Engineer: The target is the endoribonuclease YbeY from Dehalococcoides, and the design is a 66-residue minibinder.

Target sequence: MPPFRAVILFRHMEINVIVKPPFKKLVSTPFLKKIASKTLKAQAADPNSELGIVITGQEEIKDLNLKYRGLDEPTDVLSFYMLEENPENLTAADDFPTPPDENIHLGEVIISYPQAELQATAASHSVSHEIAFLLIHGVLHLLGYDHHEVVAEAVMKSHQDIAMKHIREILE

Starting binder sequence: QLVERRRTENYDIDVTEIGSREKDGRTLTRYRVDIYRPGEKEILDRRTYNVEDIEIFFVFIELLAN

Structure prediction before any mutation:
């Protein structure tokens, strides 16, 4: 009888990136993957986690934000984790359990490149710096951090500041 | 079962329903999303989603495609 431990699947953190065509020459996929991976690891996320990243235009993210959150306003980043709607009254994980050998899909971080560009200019730093900031923010949201309360905002800001320091060499 | 096919200048996207379950009057549907460069048959990216709000899910698919 073969040993059961012989079926050890090598799984890794899976970060899937779509950079929409107008922005492909402006944003590096390896850069985005590195930022997200370091953020997830610093947060001790499950090493089998899966994350999607989309770099898109203003109109696309605004339309999704309107339909997803009911807010008709400019949006720089959107954490799209509520595809399993209403977690209080839904136990979606119980109905569609993640098999032990599959990645845990955390959700999507969707970033508006034009909005990031405007914000980078206003903050006097590079667009890459701003995109890293927004991506870290979006990842922290997918991991359950919240900034709608004063205490939660301070906790999230602390984690964001630590993450930004950790990636400083990548930005240089 | 394939339930949506989108073909745009940016991406071709196939959405396949690969599971569905009803519990306490709520329906949860599992989708596989295959993303291709336009006109190509080699998968660029494959994703899987567990969805209750189907309307917002297809708004997100529209975002991916366009």

Where does the binder sit?

Analyst: Its strands and helix lie against target strand residues such as Ile18, Phe80 and Glu108, the helical stretch from Glu60 to Tyr68, and loops that include Lys20, Glu84 and Phe96. All structures and outcomes here come from computation, with no experimental measurement.

Engineer: The first trial is Asn50Val, in the binder's fourth strand, where asparagine rests against target Glu84. Is the variant expected to keep, gain or lose binding?

Analyst: Likely to keep it. Valine touches target Phe96 instead, and binder Arg30 gains hydrogen bonds to the target backbone. The exchange seems to balance out, so the starting design remains the parent sequence, the best so far and the basis for the next trial.

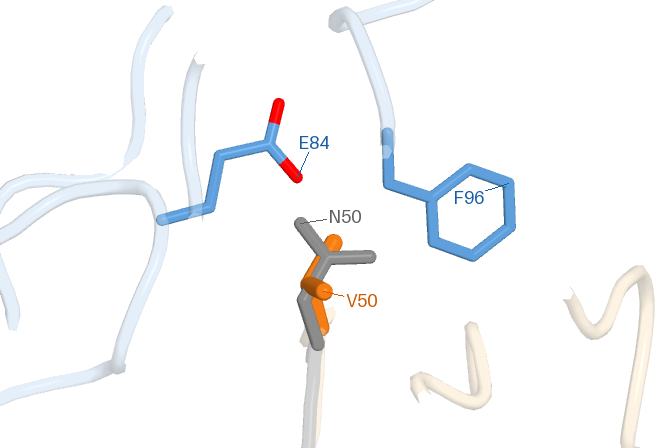
Asn50Val with the old side chain in gray, the new one in orange, and target Glu84 and Phe96 in blue. Here and below, any dashes link polar atoms that lie close in one sampled model; the text follows the consensus of the predictions, so the two can differ.

Engineer: On the same strand, binder Tyr49 lies against target Glu108 and hydrogen-bonds to it. Characterise the outcome of Tyr49Trp.

Analyst: Impaired binding is predicted, and the variant cannot be placed reliably. Tryptophan's larger ring system may not fit the available space.

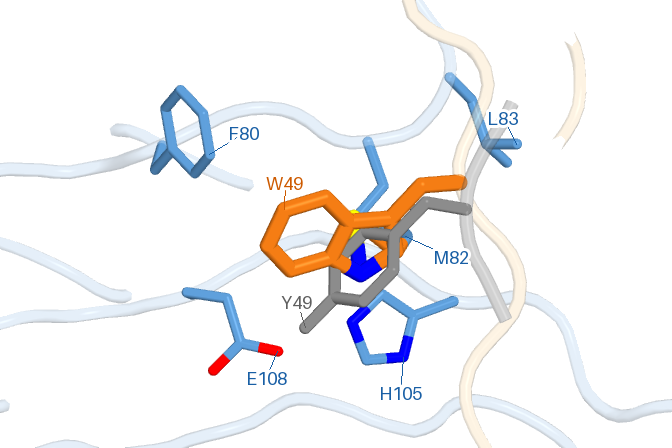
Tyr49Trp among target Phe80, Met82, Leu83, His105 and Glu108.

Engineer: Asn50Pro again replaces the binder asparagine beside target Glu84. Does it give better affinity than the parent sequence has?

Analyst: Yes, better predicted affinity, and it is carried forward. Proline nestles against target Leu83 and His105. Nearby, binder Glu52 gains a hydrogen bond to the backbone of target Glu84, and binder Asp53 pairs backbone to backbone with target Met82. Since valine was neutral, proline's rigidity may matter more than hydrophobicity, by positioning the following loop.

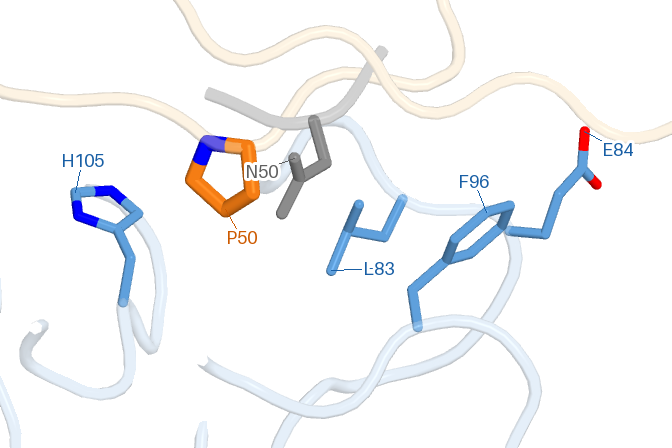
Asn50Pro with target Leu83, Glu84, Phe96 and His105.

Engineer: Arg30, in the binder's third strand, touches target Pro99 and forms a salt bridge with target Glu102. What's the verdict on Arg30Gly?

Analyst: Unfavourable, with much weaker predicted binding and no dependable pose. Glycine removes the charge pair and probably loosens the strand as well.

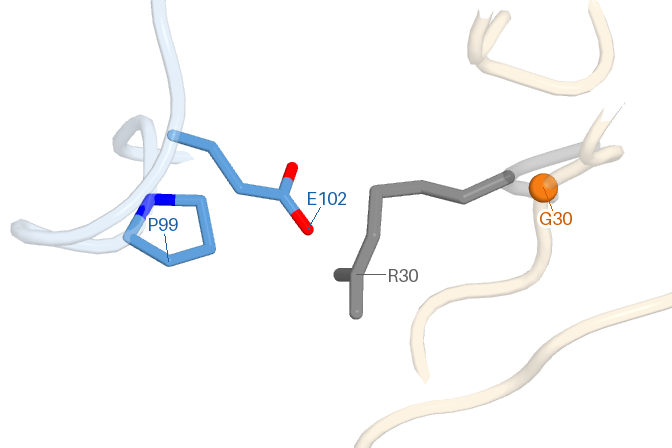
Arg30Gly laid onto the parent sequence's pose, beside target Pro99 and Glu102.

Engineer: Binder loop residue Glu52 contacts target Leu83 and Glu84, and hydrogen-bonds to the target backbone at Met82 and Glu84. How does Glu52Tyr affect the thermodynamic favourability of binding?

Analyst: It goes down sharply in the prediction. Tyrosine still touches target Leu83 and Glu84, but those hydrogen bonds vanish, as does the one from binder Asp53. Binder Arg26 also loses target Asp95 and Phe96. The bulky ring probably pushes the paired backbones out of alignment.

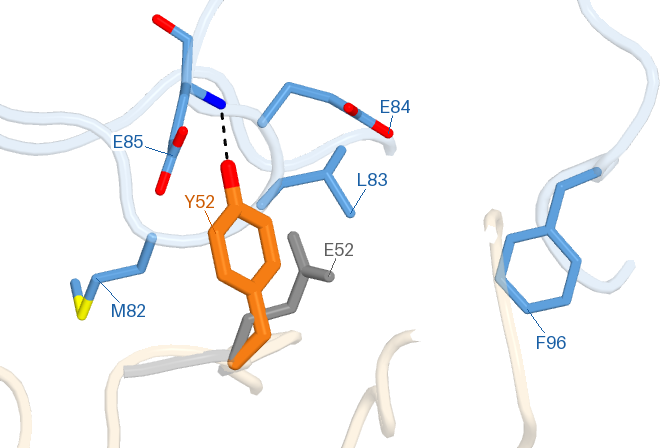
Glu52Tyr with target Met82, Leu83, Glu84, Glu85 and Phe96.

Engineer: Ile35, in the binder's third strand, only grazes target Ile18. True or false: with Ile35Gly, the binder no longer binds as well as the parent sequence.

Analyst: True, it is predicted to bind less well. Glycine makes no lasting contact, and the hold on target Asp95 and Phe96 rearranges, with binder Lys23 and Arg26 losing contacts while Arg21 and Arg30 gain some. Isoleucine may chiefly support the binder's own fold.

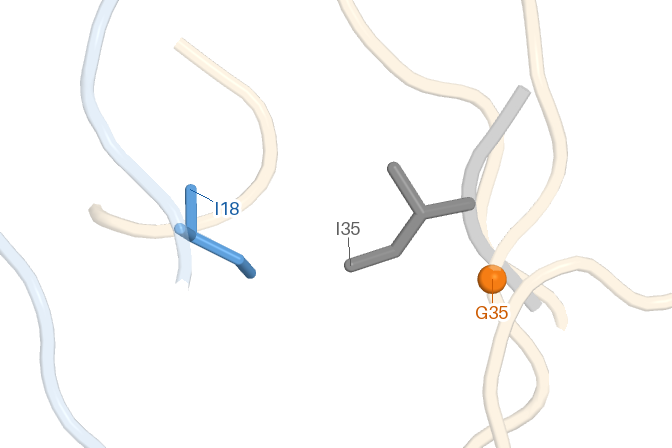
Ile35Gly near target Ile18.

Engineer: Next come Tyr11Gln, Glu52Gln and Asp53His together, all in binder loops. Tyr11 leans on target Ile18 and Lys20, while the other two pair with the backbone of target Met82. Should this variant keep, gain or lose binding?

Analyst: It is expected to lose a great deal. The binder shifts, and its Gln11 has no stable contact. Its Gln52 retains the hydrogen bonds, but its His53 leaves target Met82 for Tyr68. Lost aromatic packing or lost backbone pairing could be responsible, but the trial cannot separate them.

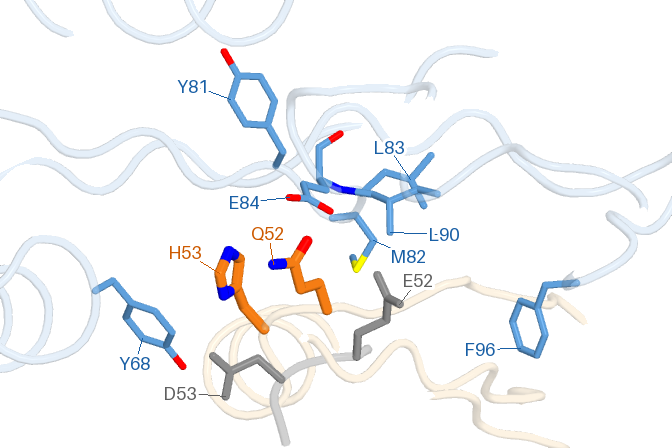
Glu52Gln and Asp53His with target residues including Tyr68, Met82, Leu83 and Glu84.

Engineer: Binder Ile35 brushes target Ile18, binder Tyr49 meets target Met82, His105 and Glu108, and the binder's terminal Asn66 makes a backbone hydrogen bond to target Lys20. Characterise Ile35Trp, Tyr49Arg and Asn66Ser combined.

Analyst: Impaired binding is predicted, with a shifted pose. Trp35 finds no steady partner. Arg49 forms a salt bridge with target Glu108 and a hydrogen bond to target His105, and Ser66 hydrogen-bonds to target Lys20 and Glu60. However, salt bridges to target Asp95 disappear. New polar contacts may not repay the cost of shedding water, though no single mutation can be blamed.

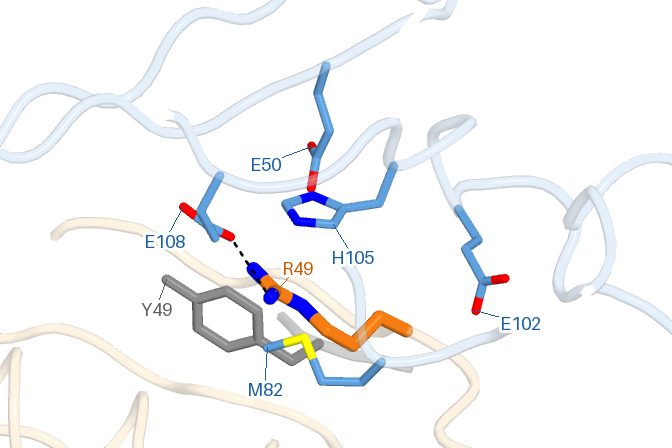
Tyr49Arg with target Glu50, Met82, Glu102, His105 and Glu108.

Engineer: Now Leu28Ile, Arg47Trp and Phe60Tyr. In the binder's strands, Leu28 touches target Phe96, and Arg47 touches target Asn16 and pairs with target Glu108. In its helix, Phe60 meets target Leu64, Phe80, Met82, Glu108 and Ile110. Is affinity better than the parent sequence's?

Analyst: Yes, computed affinity is better, and all three are carried forward. Ile28 reaches target Leu83 as well as Phe96, and Trp47 lies across target Asn16, Val17 and Ile18. Tyr60 hydrogen-bonds to target Glu108, which binder Tyr49 stops doing. The set plausibly broadens nonpolar packing while still giving that carboxylate a partner.

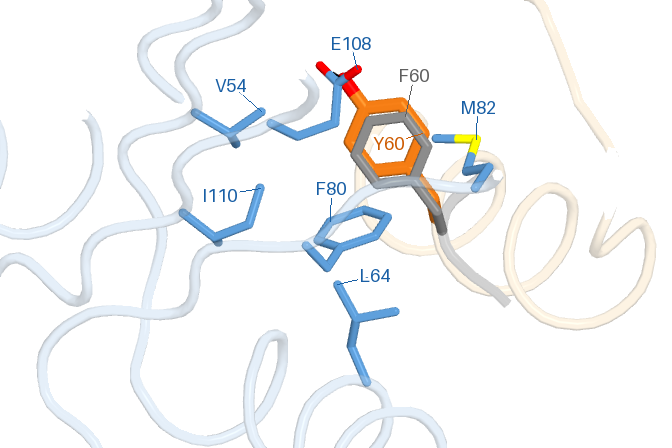
Phe60Tyr among target Val54, Leu64, Phe80, Met82, Glu108 and Ile110.

Engineer: Binder Tyr49 still sits against target Met82, His105 and Glu108. What's the verdict on Tyr49Phe?

Analyst: Favourable: predicted binding improves, and Phe49 joins the parent sequence. The ring keeps the same neighbours. Elsewhere, binder Leu64 gains a backbone hydrogen bond to target Lys20, and binder Glu55 loses its salt bridge with target Lys67. The hydroxyl no longer bonded to the target, so removing it may avoid burying an unsatisfied polar group.

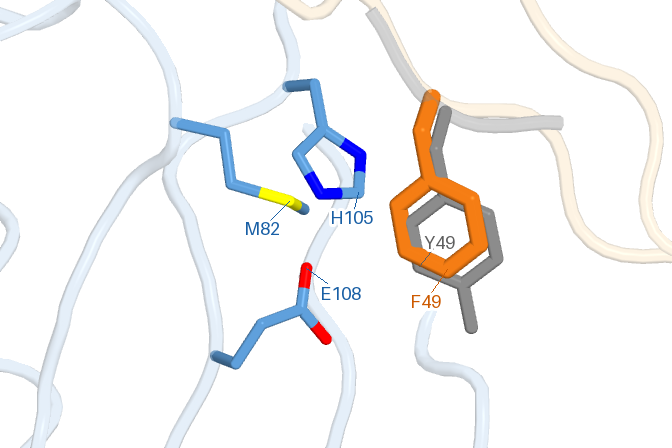
Tyr49Phe with target Met82, His105 and Glu108.

Engineer: Thr48, in the binder's fourth strand, has only glancing contact with target Glu50 and His105. How does Thr48Ser affect the favourability of binding?

Analyst: Computed favourability falls steeply, and no reliable pose emerges. The contacts don't explain this. Threonine's branched side chain favours strands, so it may steady the segment carrying binder Trp47 and Phe49.

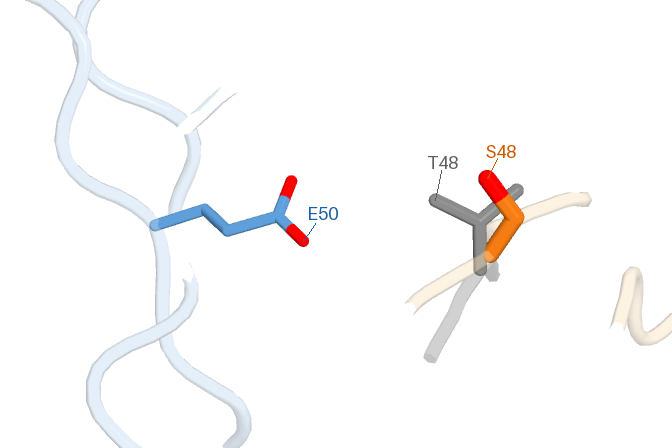
Thr48Ser laid onto the parent sequence's pose, near target Glu50.

Engineer: Binder Phe49 is flanked by target Met82, His105 and Glu108. True or false: with Phe49Trp, binding falls short of the parent sequence's.

Analyst: True, it is predicted to bind far less well, and its placement is uncertain. Tryptophan has now fared poorly in place of both tyrosine and phenylalanine, which suggests room for only a single ring.

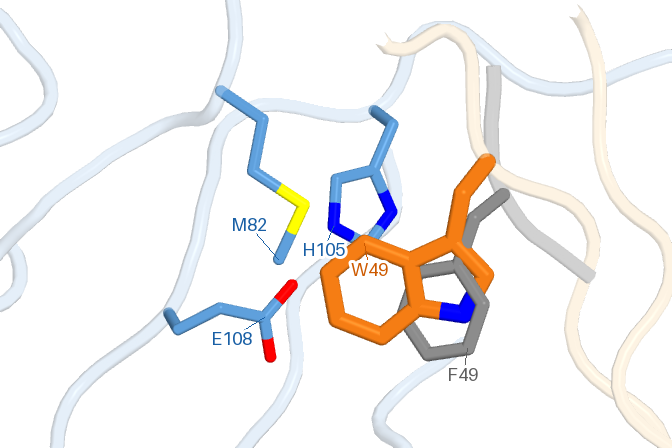
Phe49Trp with target Met82, His105 and Glu108.

Engineer: Binder Ile28 contacts target Leu83 and Phe96, and Ile28Leu restores the starting residue. Would binding be kept, gained or lost?

Analyst: A large loss is expected. Leucine retains target Phe96 but misses Leu83, and binder Lys23 loses its hydrogen bond to the backbone of target Asp95. This isolates one member of the earlier triple mutation: isoleucine matters in this background, probably because its shape spans both target side chains.

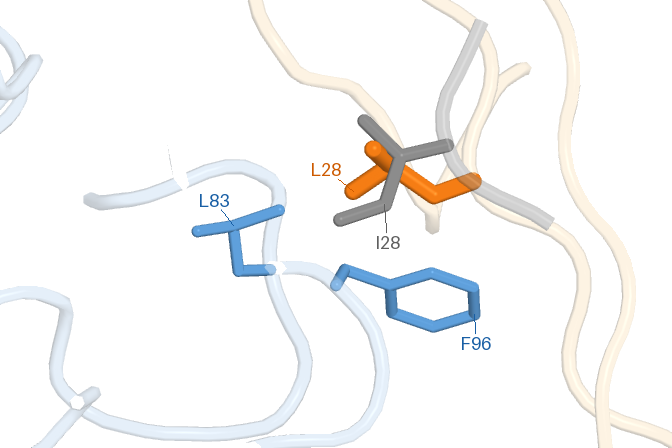
Ile28Leu beside target Leu83 and Phe96.

Engineer: At the binder's end, Asn66 now only skims target Lys20. Characterise the outcome of Asn66Ile.

Analyst: Severely impaired binding in the prediction, with no trustworthy pose. So faint a contact doesn't account for that, though a hydrophobic side chain may be ill suited near target Lys20 and Glu60.

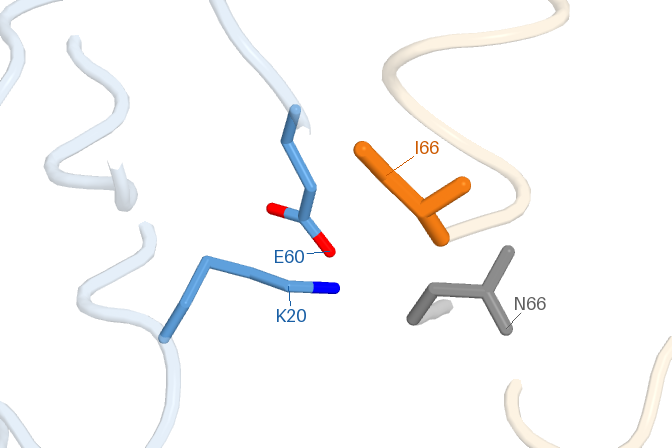
Asn66Ile near target Lys20 and Glu60.

Engineer: Consider Lys23Arg, Glu52Thr and Tyr60Phe. Lys23, in the binder's second strand, holds target Asp95 and Phe96. Binder Glu52 runs along target Met82 to Glu84, close to the latter's like charge, and binder Tyr60 hydrogen-bonds to target Glu108. Does the set improve on the parent sequence's affinity?

Analyst: No, predicted affinity is far poorer. Arg23 merely brushes target Asp94. Thr52 preserves the backbone bonds without the charge repulsion, and Phe60 stays packed but cannot hydrogen-bond to target Glu108. The losses at binder positions 23 and 60 are plausible causes, but neither is isolated.

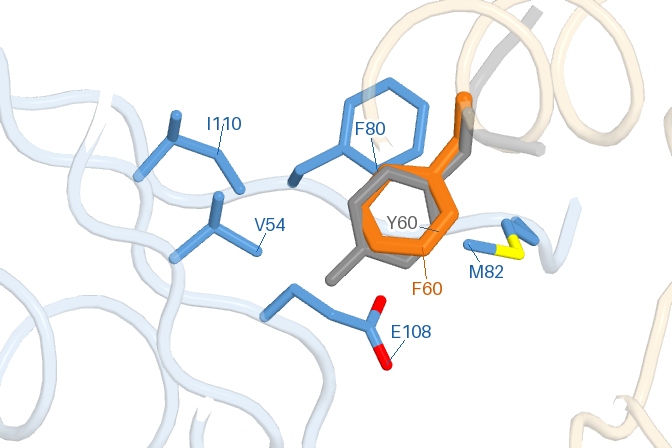
Tyr60Phe among target Val54, Phe80, Met82, Glu108 and Ile110.

Engineer: Val59, on the binder's helix, rests against target Lys67. What's the verdict on Val59Asp?

Analyst: Neutral. Predicted binding is about unchanged, so the parent sequence stays. Aspartate forms a salt bridge with target Lys67 and a hydrogen bond to target Tyr68, while binder Leu64 loses its bond to target Lys20. That loss and the cost of desolvating a charge may cancel the gains.

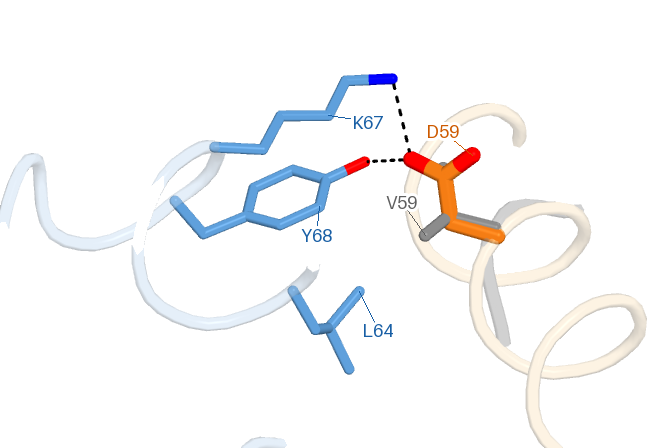
Val59Asp with target Leu64, Lys67 and Tyr68.

Engineer: Which design is best overall?

Analyst: The one carrying Leu28Ile, Arg47Trp, Tyr49Phe, Asn50Pro and Phe60Tyr. It is predicted to bind far better than the start, with a confidently modelled interface.

Its sequence: QLVERRRTENYDIDVTEIGSREKDGRTITRYRVDIYRPGEKEILDRWTFPVEDIEIFFVYIELLAN

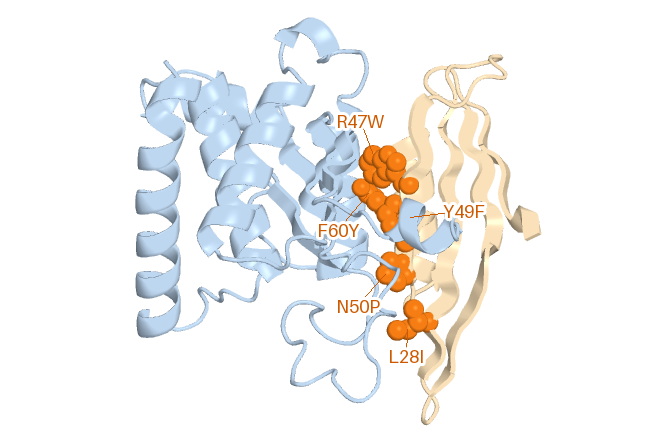
The final complex, with the target in pale blue, the binder in pale orange, and side chains that differ from the start as orange spheres.

Engineer: What does this target want from a binder?

Analyst: The predictions favour closely fitted nonpolar side chains on the binder's strands: Ile28 against target Leu83 and Phe96, Phe49 against target Met82 and His105, and Pro50 ahead of a loop whose residues 52 and 53 pair with the target backbone. They also favour binder Trp47 over target Asn16 to Ile18 and binder Tyr60 bonded to target Glu108, although neither was tested alone. Around these, binder Arg30 supplies a positive charge for target Glu102, and binder Lys23 holds the target loop at Asp95.

On the binder, they argue against tryptophan at 49, tyrosine at 52, isoleucine at 66 and glycine at 30 or 35. Even leucine at 28 or serine at 48 is costly, and an added salt bridge does not by itself promise stronger predicted binding.